# Mutations in a minibinder against peptide deformylase

Target, peptide deformylase from Alkalilimnicola ehrlichii: MAILDILVYPDPRLREVAAPVAQVDDDIRRLADDMLETMYDAQGIGLAATQVGVNQRVVVMDLAEEGARQPLVLINPEILDREGAATGQEGCLSIPGFYEDVERAERIRFRALDREGRPWEQEAEGLMAVCVQHEIDHLDGKLFVDYLSELKRKRIRRKLEKLVRQGRVNVGGQTGRA

Starting minibinder, 73 residues: MDYKRIAKEEYYIFRRLYRRLKNHPDPEIRRLARKAYFFMKRVYFAFKNGGQVFLSEDTIEKFERDVEILEKQ

Here is the predicted structure of the unmutated complex.
């Protein structure tokens, strides 16, 4: 398993729209395993392939209950239904050290393929609902800062670019790349 | 709401409760204390290290109810 470089906002590759995975094979499973280790190293809850420069619709997450790893792999994930609204604080491994309130659907129903390519579907609320919506946005080239005012987004961009220039960005032991 | 400050406070509360309750005779009390502690540990340390956080008012309210339950033990 390898630790991949996490792209840092405003890297333009974060705006790429990921392509569907045609077949879940050993290369996709290896990507997912590398993404999981990258996520754990960076103290993430979720990670999308777009964030590591891979233009495929793969998401990994671990909601980290009870101190033991419970990894999930979502391939070609799709939200089927959204209900309600809830606001909560969000952070992102590609926007390290910045946390803002974002409104998401309170409950969702989604489907995906597992790491063996088998389809599954689930309803979600709370942490899982937020994480799934956040990570699917990445696959569509969307970042949580897109929900903020233009002024706040520009301040975050400016501060992050300065930190990168100064070598003060730390994402799981890897410096962000401008 | 100052989620970073709240996460820090909740982390230390649940650390104390977990240390006290990890060997409690009721398995449901042990599980709840462990789950809450490790979740808040991950959240607090993510804030400290610039990591990824998802935390809402509903989540905080759930953990505050868990505190009430565990404090009675």
């Amino acid at each position: 398993m390898a630790i991949l470089d996490i792209l840092v906002y405003p890297d333009p590759r974060l705006r790429e729209v990921a392509a569907p995975v045609a077949q879940v094979d050993d290369d996709i499973r290896r990507l997912a395993d590398d993404m999981l280790e990258t996520m754990y190293d960076a103290q993430g809850i979720g990670l999308a392939a777009t964030q590591v420069g891979v233009n495929q619709r793969v998401v990994v997450m671990d909601l980290a209950e009870e101190g033991a790893r419970q990894p999930l792999v979502l391939i070609n994930p799709e939200i089927l239904d959204r209900e309600g609204a809830a606001t909560g604080q969000e952070g992102c491994l590609s926007i390290p050290g910045f946390y803002e309130d974002v409104e998401r659907a309170e409950r969702i129903r989604f489907r995906a393929l597992d790491r063996e390519g088998r389809p599954w579907e689930q309803e979600a609320e709370g942490l899982m609902a937020v994480c799934v919506q956040h990570e699917i946005d990445h696959l569509d080239g969307k970042l949580f800062v897109d929900y903020l005012s233009e002024l706040k987004r520009k301040r975050i961009r400016r501060k992050l670019e300065k930190l990168v220039r100064q070598g003060r960005v730390n994402v799981g032991g890897q410096t962000g790349r401008a | 709401m100052d989620y970073k400050r709240i996460a820090k406070e909740e982390y230390y509360i649940f650390r104390r409760l977990y240390r006290r309750l990890k060997n409690h005779p009721d398995p449901e009390i042990r599980r709840l204390a462990r789950k809450a502690y490790f979740f808040m540990k991950r959240v607090y340390f993510a804030f400290k290290n610039g990591g990824q956080v998802f935390l809402s008012e509903d989540t905080i309210e759930k953990f505050e109810r868990d505190v009430e339950i565990l404090e009675k033990q």

The site comprises target loops around Ile45, Glu66 and Tyr99, a strand that includes Thr87 to Gly91, and a helix bearing Leu127 to Glu135. The binder meets it mainly through its second helix and the loop and short strand that follow. All structures and binding effects are computed rather than measured, and may be mistaken. Each candidate is made from, and compared with, the best design so far, called the reference.

## L55G

L55G: a far worse binder, by prediction. In the binder's strand, Leu55 forms a backbone hydrogen bond with target Gln89, whereas the candidate has no reliable bound arrangement. Glycine retains the necessary backbone atoms, so the cause may be greater flexibility or lost side-chain support for the strand.

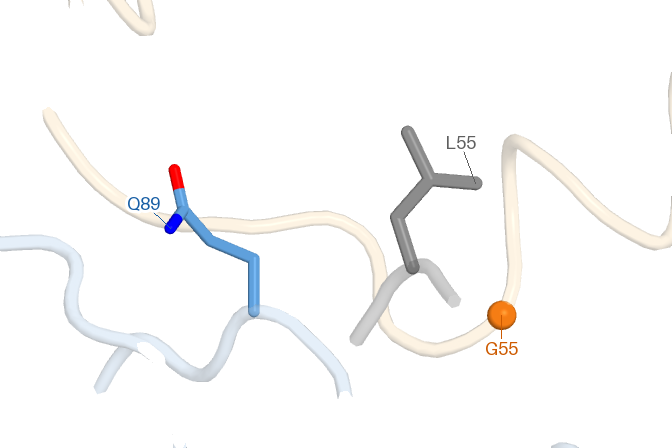
L55G overlaid on the reference pose, with the old side chain in gray, the new residue in orange and target Gln89 in blue. Dashes in these pictures mark polar contacts in a single prediction; the discussion ignores those that don't recur across predictions.

## Y3N

When Y3N is introduced into the reference, predicted binding is greatly weakened. Tyr3, in the binder's first helix, rests against target Gln89. With asparagine the binder cannot be placed with confidence, perhaps because a short amide cannot replace the ring's broad surface.

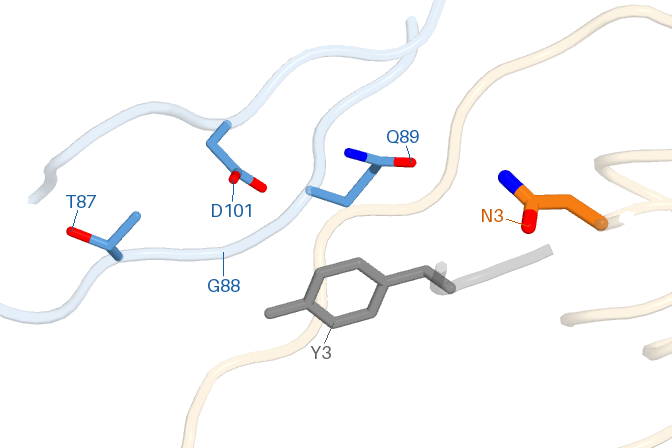
Y3N overlaid on the reference pose, with target Thr87, Gly88, Gln89 and Asp101.

## F47E

Relative to the reference, F47E is predicted to make a much poorer binder. Phe47, in the binder's second helix, lies against target Tyr99. Glutamate puts a charge where two aromatic residues meet, a likely reason that no dependable complex emerges.

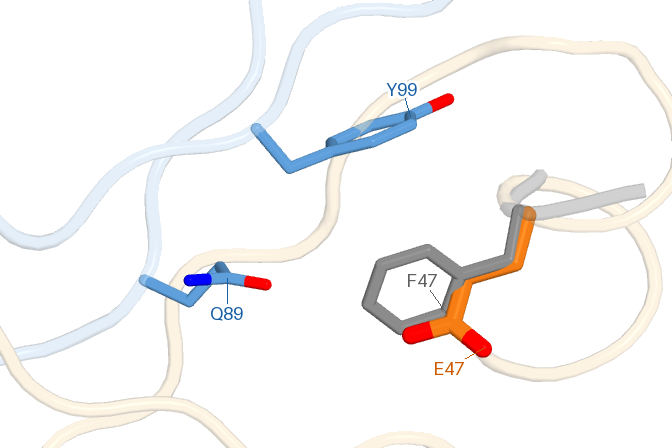
F47E overlaid on the reference pose, with target Gln89 and Tyr99.

## F47W

Consider F47W, which is expected to worsen binding sharply. Tryptophan keeps binder position 47 aromatic, yet the docking becomes uncertain. Its larger ring system may not fit the space beside target Tyr99.

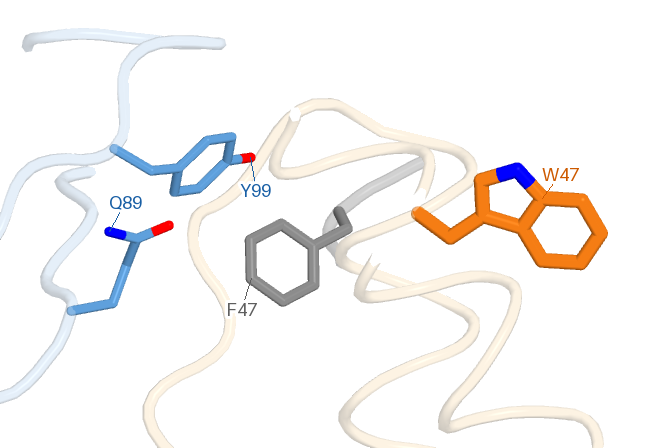
F47W superimposed on the reference pose, beside target Gln89 and Tyr99.

## A46N

A46N: much weaker computed binding. Ala46, in the binder's second helix, hydrogen-bonds through its backbone to target Tyr99. The candidate lacks a trustworthy placement, suggesting that this close approach leaves little room for a larger, polar side chain.

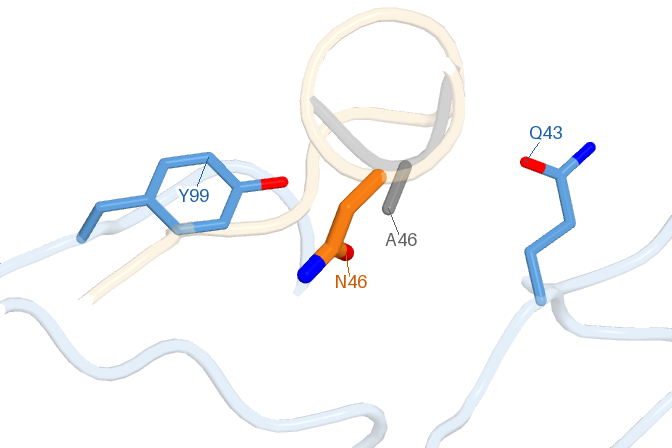
A46N overlaid on the reference pose, with target Gln43 and Tyr99.

## G50S

With G50S in the reference, modelled binding is severely weakened. Gly50, in the binder's loop, shares a backbone hydrogen bond with target Gly97, while the serine candidate has no well-defined binding mode. The loop may need a backbone conformation that glycine adopts more readily than other residues.

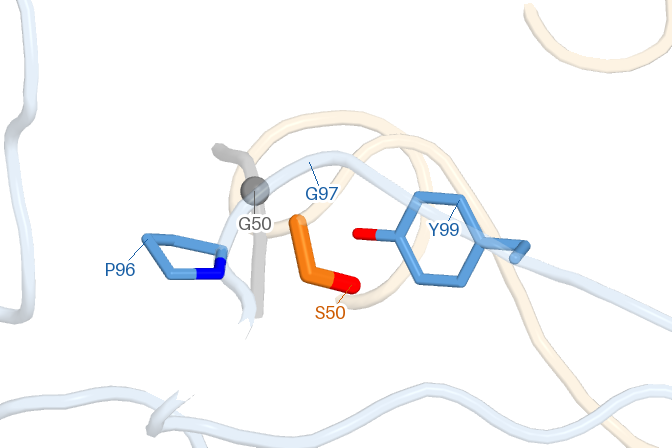
G50S overlaid on the reference pose, with target Pro96, Gly97 and Tyr99.

## F47V

Compared with the reference, F47V gives a far poorer predicted binder. Valine preserves hydrophobicity at binder position 47, but no reliable complex results. It is probably too short to reproduce the ring's contact with target Tyr99, and its branching is less suited to a helix.

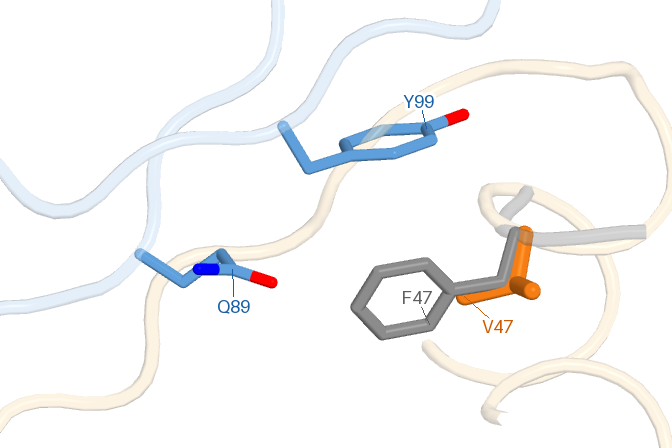
F47V overlaid on the reference pose, with target Gln89 and Tyr99.

## F47Y

Consider F47Y, which greatly worsens predicted binding. Only a hydroxyl is added to the ring that meets target Tyr99, yet the binder's placement becomes doubtful. Burying that polar group may be costly. Together, the substitutions at position 47 suggest a need for both the shape and the nonpolar character of phenylalanine.

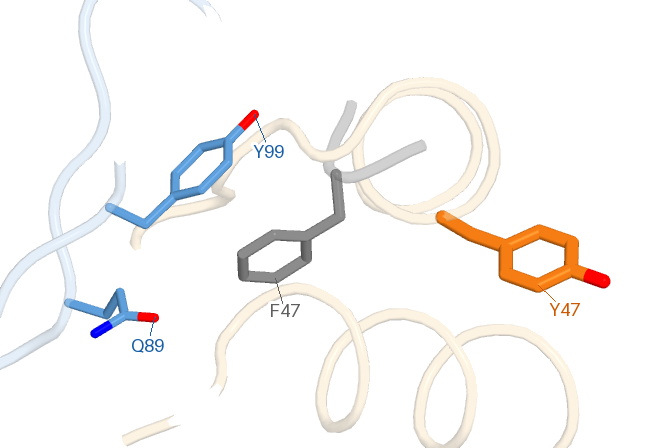
F47Y superimposed on the reference pose, beside target Gln89 and Tyr99.

## F54M

F54M: a far worse binder in the model. Phe54, on the binder's strand, sits in a largely hydrophobic pocket formed by target Ile45, Glu90, Leu127, Val130, Cys131 and His134. The candidate finds no convincing fit, possibly because flexible methionine, though hydrophobic, fills the pocket less well than a rigid ring.

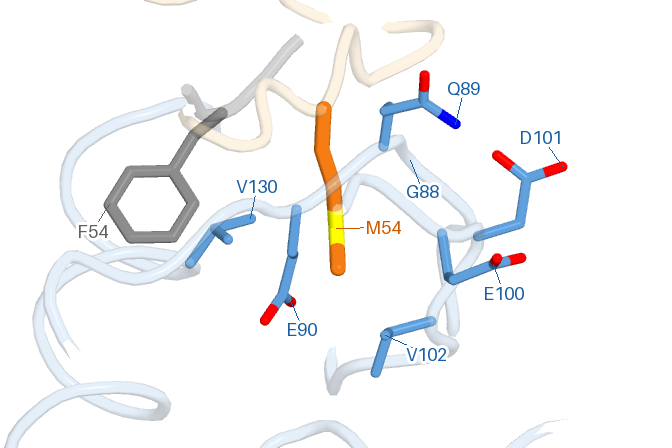
F54M overlaid on the reference pose, with target residues including Gln89, Glu90, Val102 and Val130.

## F38D

When F38D enters the reference, binding is predicted to fall steeply. Phe38, in the binder's second helix, lies across target Glu66 and Gly67. Aspartate removes that flat surface and would bring negative charge to an acidic loop, and either effect could explain why the complex is no longer well defined.

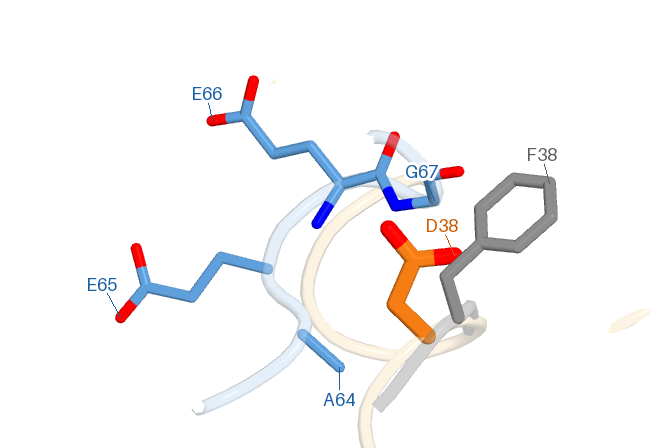
F38D overlaid on the reference pose, with target Ala64, Glu65, Glu66 and Gly67.

## E57L

Relative to the reference, E57L makes a much poorer binder by computation. Glu57, in the binder's third helix, only grazes target Thr87, and the candidate cannot be positioned reliably. The contacts do not explain so large a loss. The starting design remains the reference.

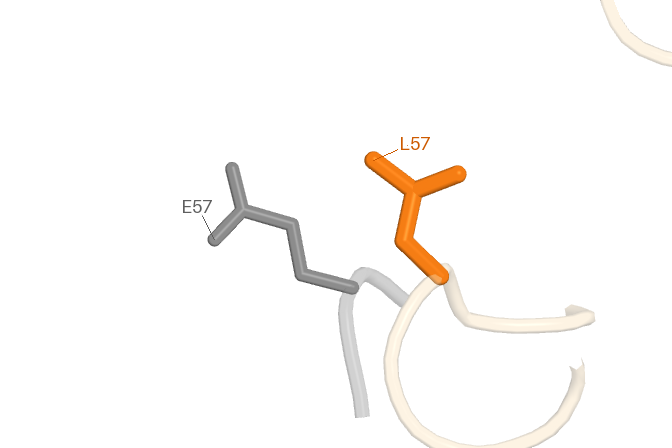
E57L overlaid on the reference pose, with no target residue near enough to draw.

## D58K

Consider D58K, which is expected to improve binding greatly. Asp58, in the binder's third helix, holds a negative charge close to target Glu106, whereas Lys58 forms a salt bridge with it. Replacing repulsion with attraction is the likely source of the gain.

Elsewhere, binder Arg42 gains contact with target Leu63 and a hydrogen bond to its backbone, and binder Gln52 trades packing against target Gly46 for Gly91. D58K is carried forward in the new reference.

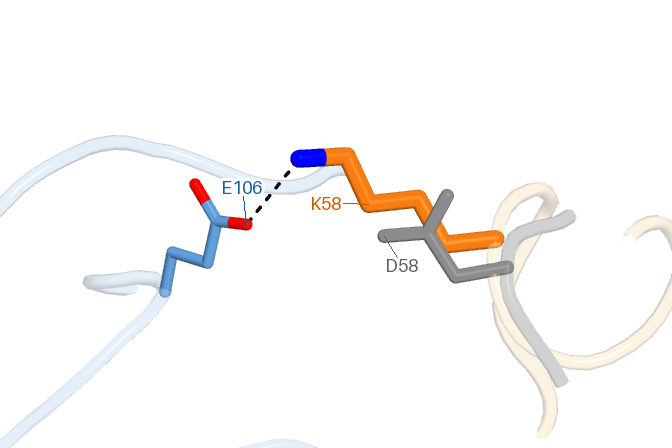
D58K with target Glu106.

## E57K

E57K: essentially no change in predicted binding. Lysine at binder position 57, like glutamate, makes only glancing contact with target Thr87, and the mutation is not kept. Since either charge is tolerated and leucine is not, polarity may matter more here than the sign of the charge.

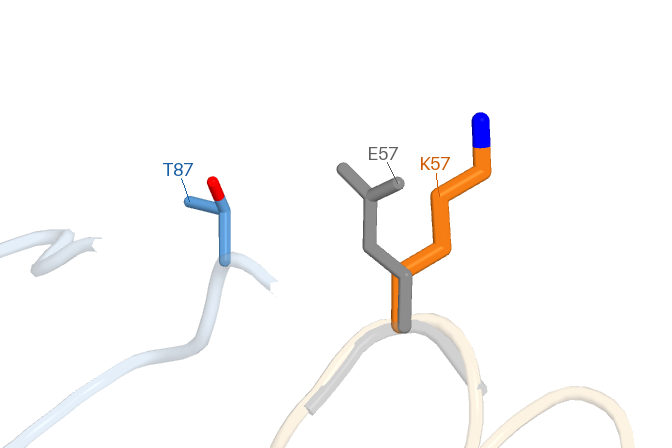
E57K with target Thr87.

## F54D

When F54D is introduced, computed binding is drastically weakened. The binder loses the ring lodged among target Ile45, Leu127 and Val130, and no credible bound arrangement remains. Burying a carboxylate there is probably costly, although the methionine result suggests that losing the ring is damaging in itself.

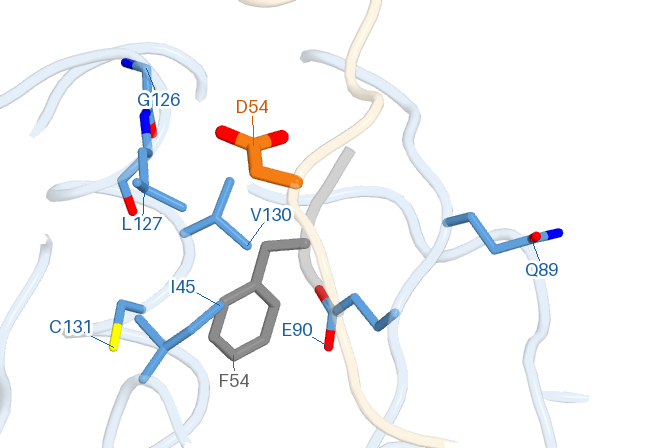
F54D overlaid on the reference pose, with target residues including Ile45, Glu90, Leu127, Val130 and Cys131.

## V53F

Against the reference, V53F makes a poorer predicted binder. Val53, on the binder's strand, pairs its backbone with target Gly91 and leans against target Tyr99. Phenylalanine keeps the hydrogen bond but loses the Tyr99 contact.

Binder Arg42 also loses its contacts with target Ile45 and Leu63 while gaining a salt bridge to Asp62, and the binder's loop engages target Gln43 more closely. The bulkier ring appears to shift the interface in a way that the new contacts do not repay, and valine is retained.

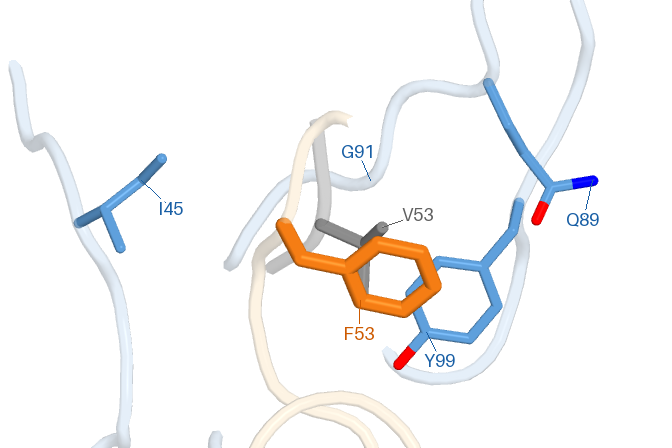
V53F with target Ile45, Gln89, Gly91 and Tyr99.

## T59M

Consider T59M, which improves modelled binding. Thr59, in the binder's third helix, has no persistent contact with the target, whereas Met59 reaches target Gly126 and Leu127. Its longer, nonpolar side chain plausibly extends the hydrophobic patch where binder Phe39 and Phe54 already meet Leu127.

Binder Tyr3 also gains contact with target Gly88, and binder Glu57 forms a backbone hydrogen bond with target Thr87, although binder Arg42 loses its packing against target Leu63. T59M is kept.

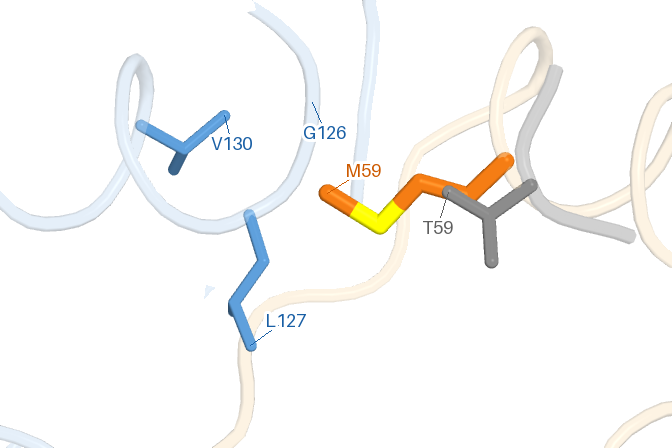
T59M with target Gly126, Leu127 and Val130.

## D58K/T59M and the preferences of the site

The best design overall is D58K/T59M, predicted to bind far better than the start through a confidently modelled interface.

Its sequence: MDYKRIAKEEYYIFRRLYRRLKNHPDPEIRRLARKAYFFMKRVYFAFKNGGQVFLSEKMIEKFERDVEILEKQ

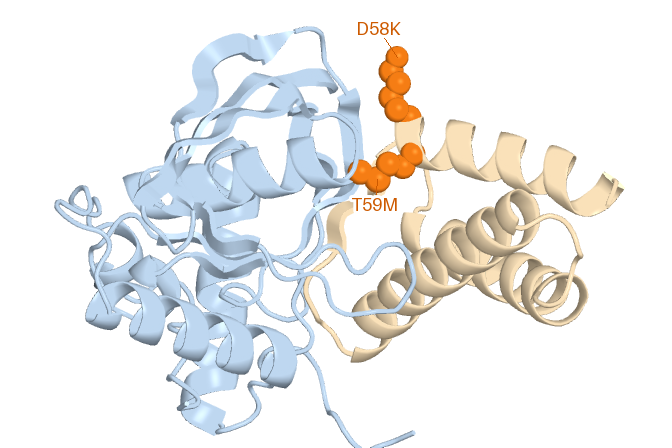
The whole D58K/T59M complex, with the target in pale blue, the binder in pale orange and the mutated side chains as orange spheres.

The predictions favor a binder whose short strand pairs with the backbone of target Gly91 and Gln89 through Val53 and Leu55, with Phe54 filling the hydrophobic pocket. Around target Tyr99 and Gly97, they favor phenylalanine at binder position 47, a small alanine at 46 and glycine at 50. The rings of binder Tyr3 and Phe38 supply flanking contacts. Binder Arg42 and Gln52 add hydrogen bonds, and Arg31 and Lys35 form salt bridges with target Glu66 and Glu65, though no candidate tests these positions.

In the binder's third helix, the preference is for a polar residue at 57, a positive one at 58 and a long hydrophobic one at 59. Lys58 stays against target Glu106 in the best design, although without a clear salt bridge. The predictions disfavor acidic side chains at binder positions 38, 47, 54 and 58, extra bulk at 46, 50 and 53, asparagine at 3, glycine at 55, leucine at 57, and even conservative replacements of Phe47 or Phe54.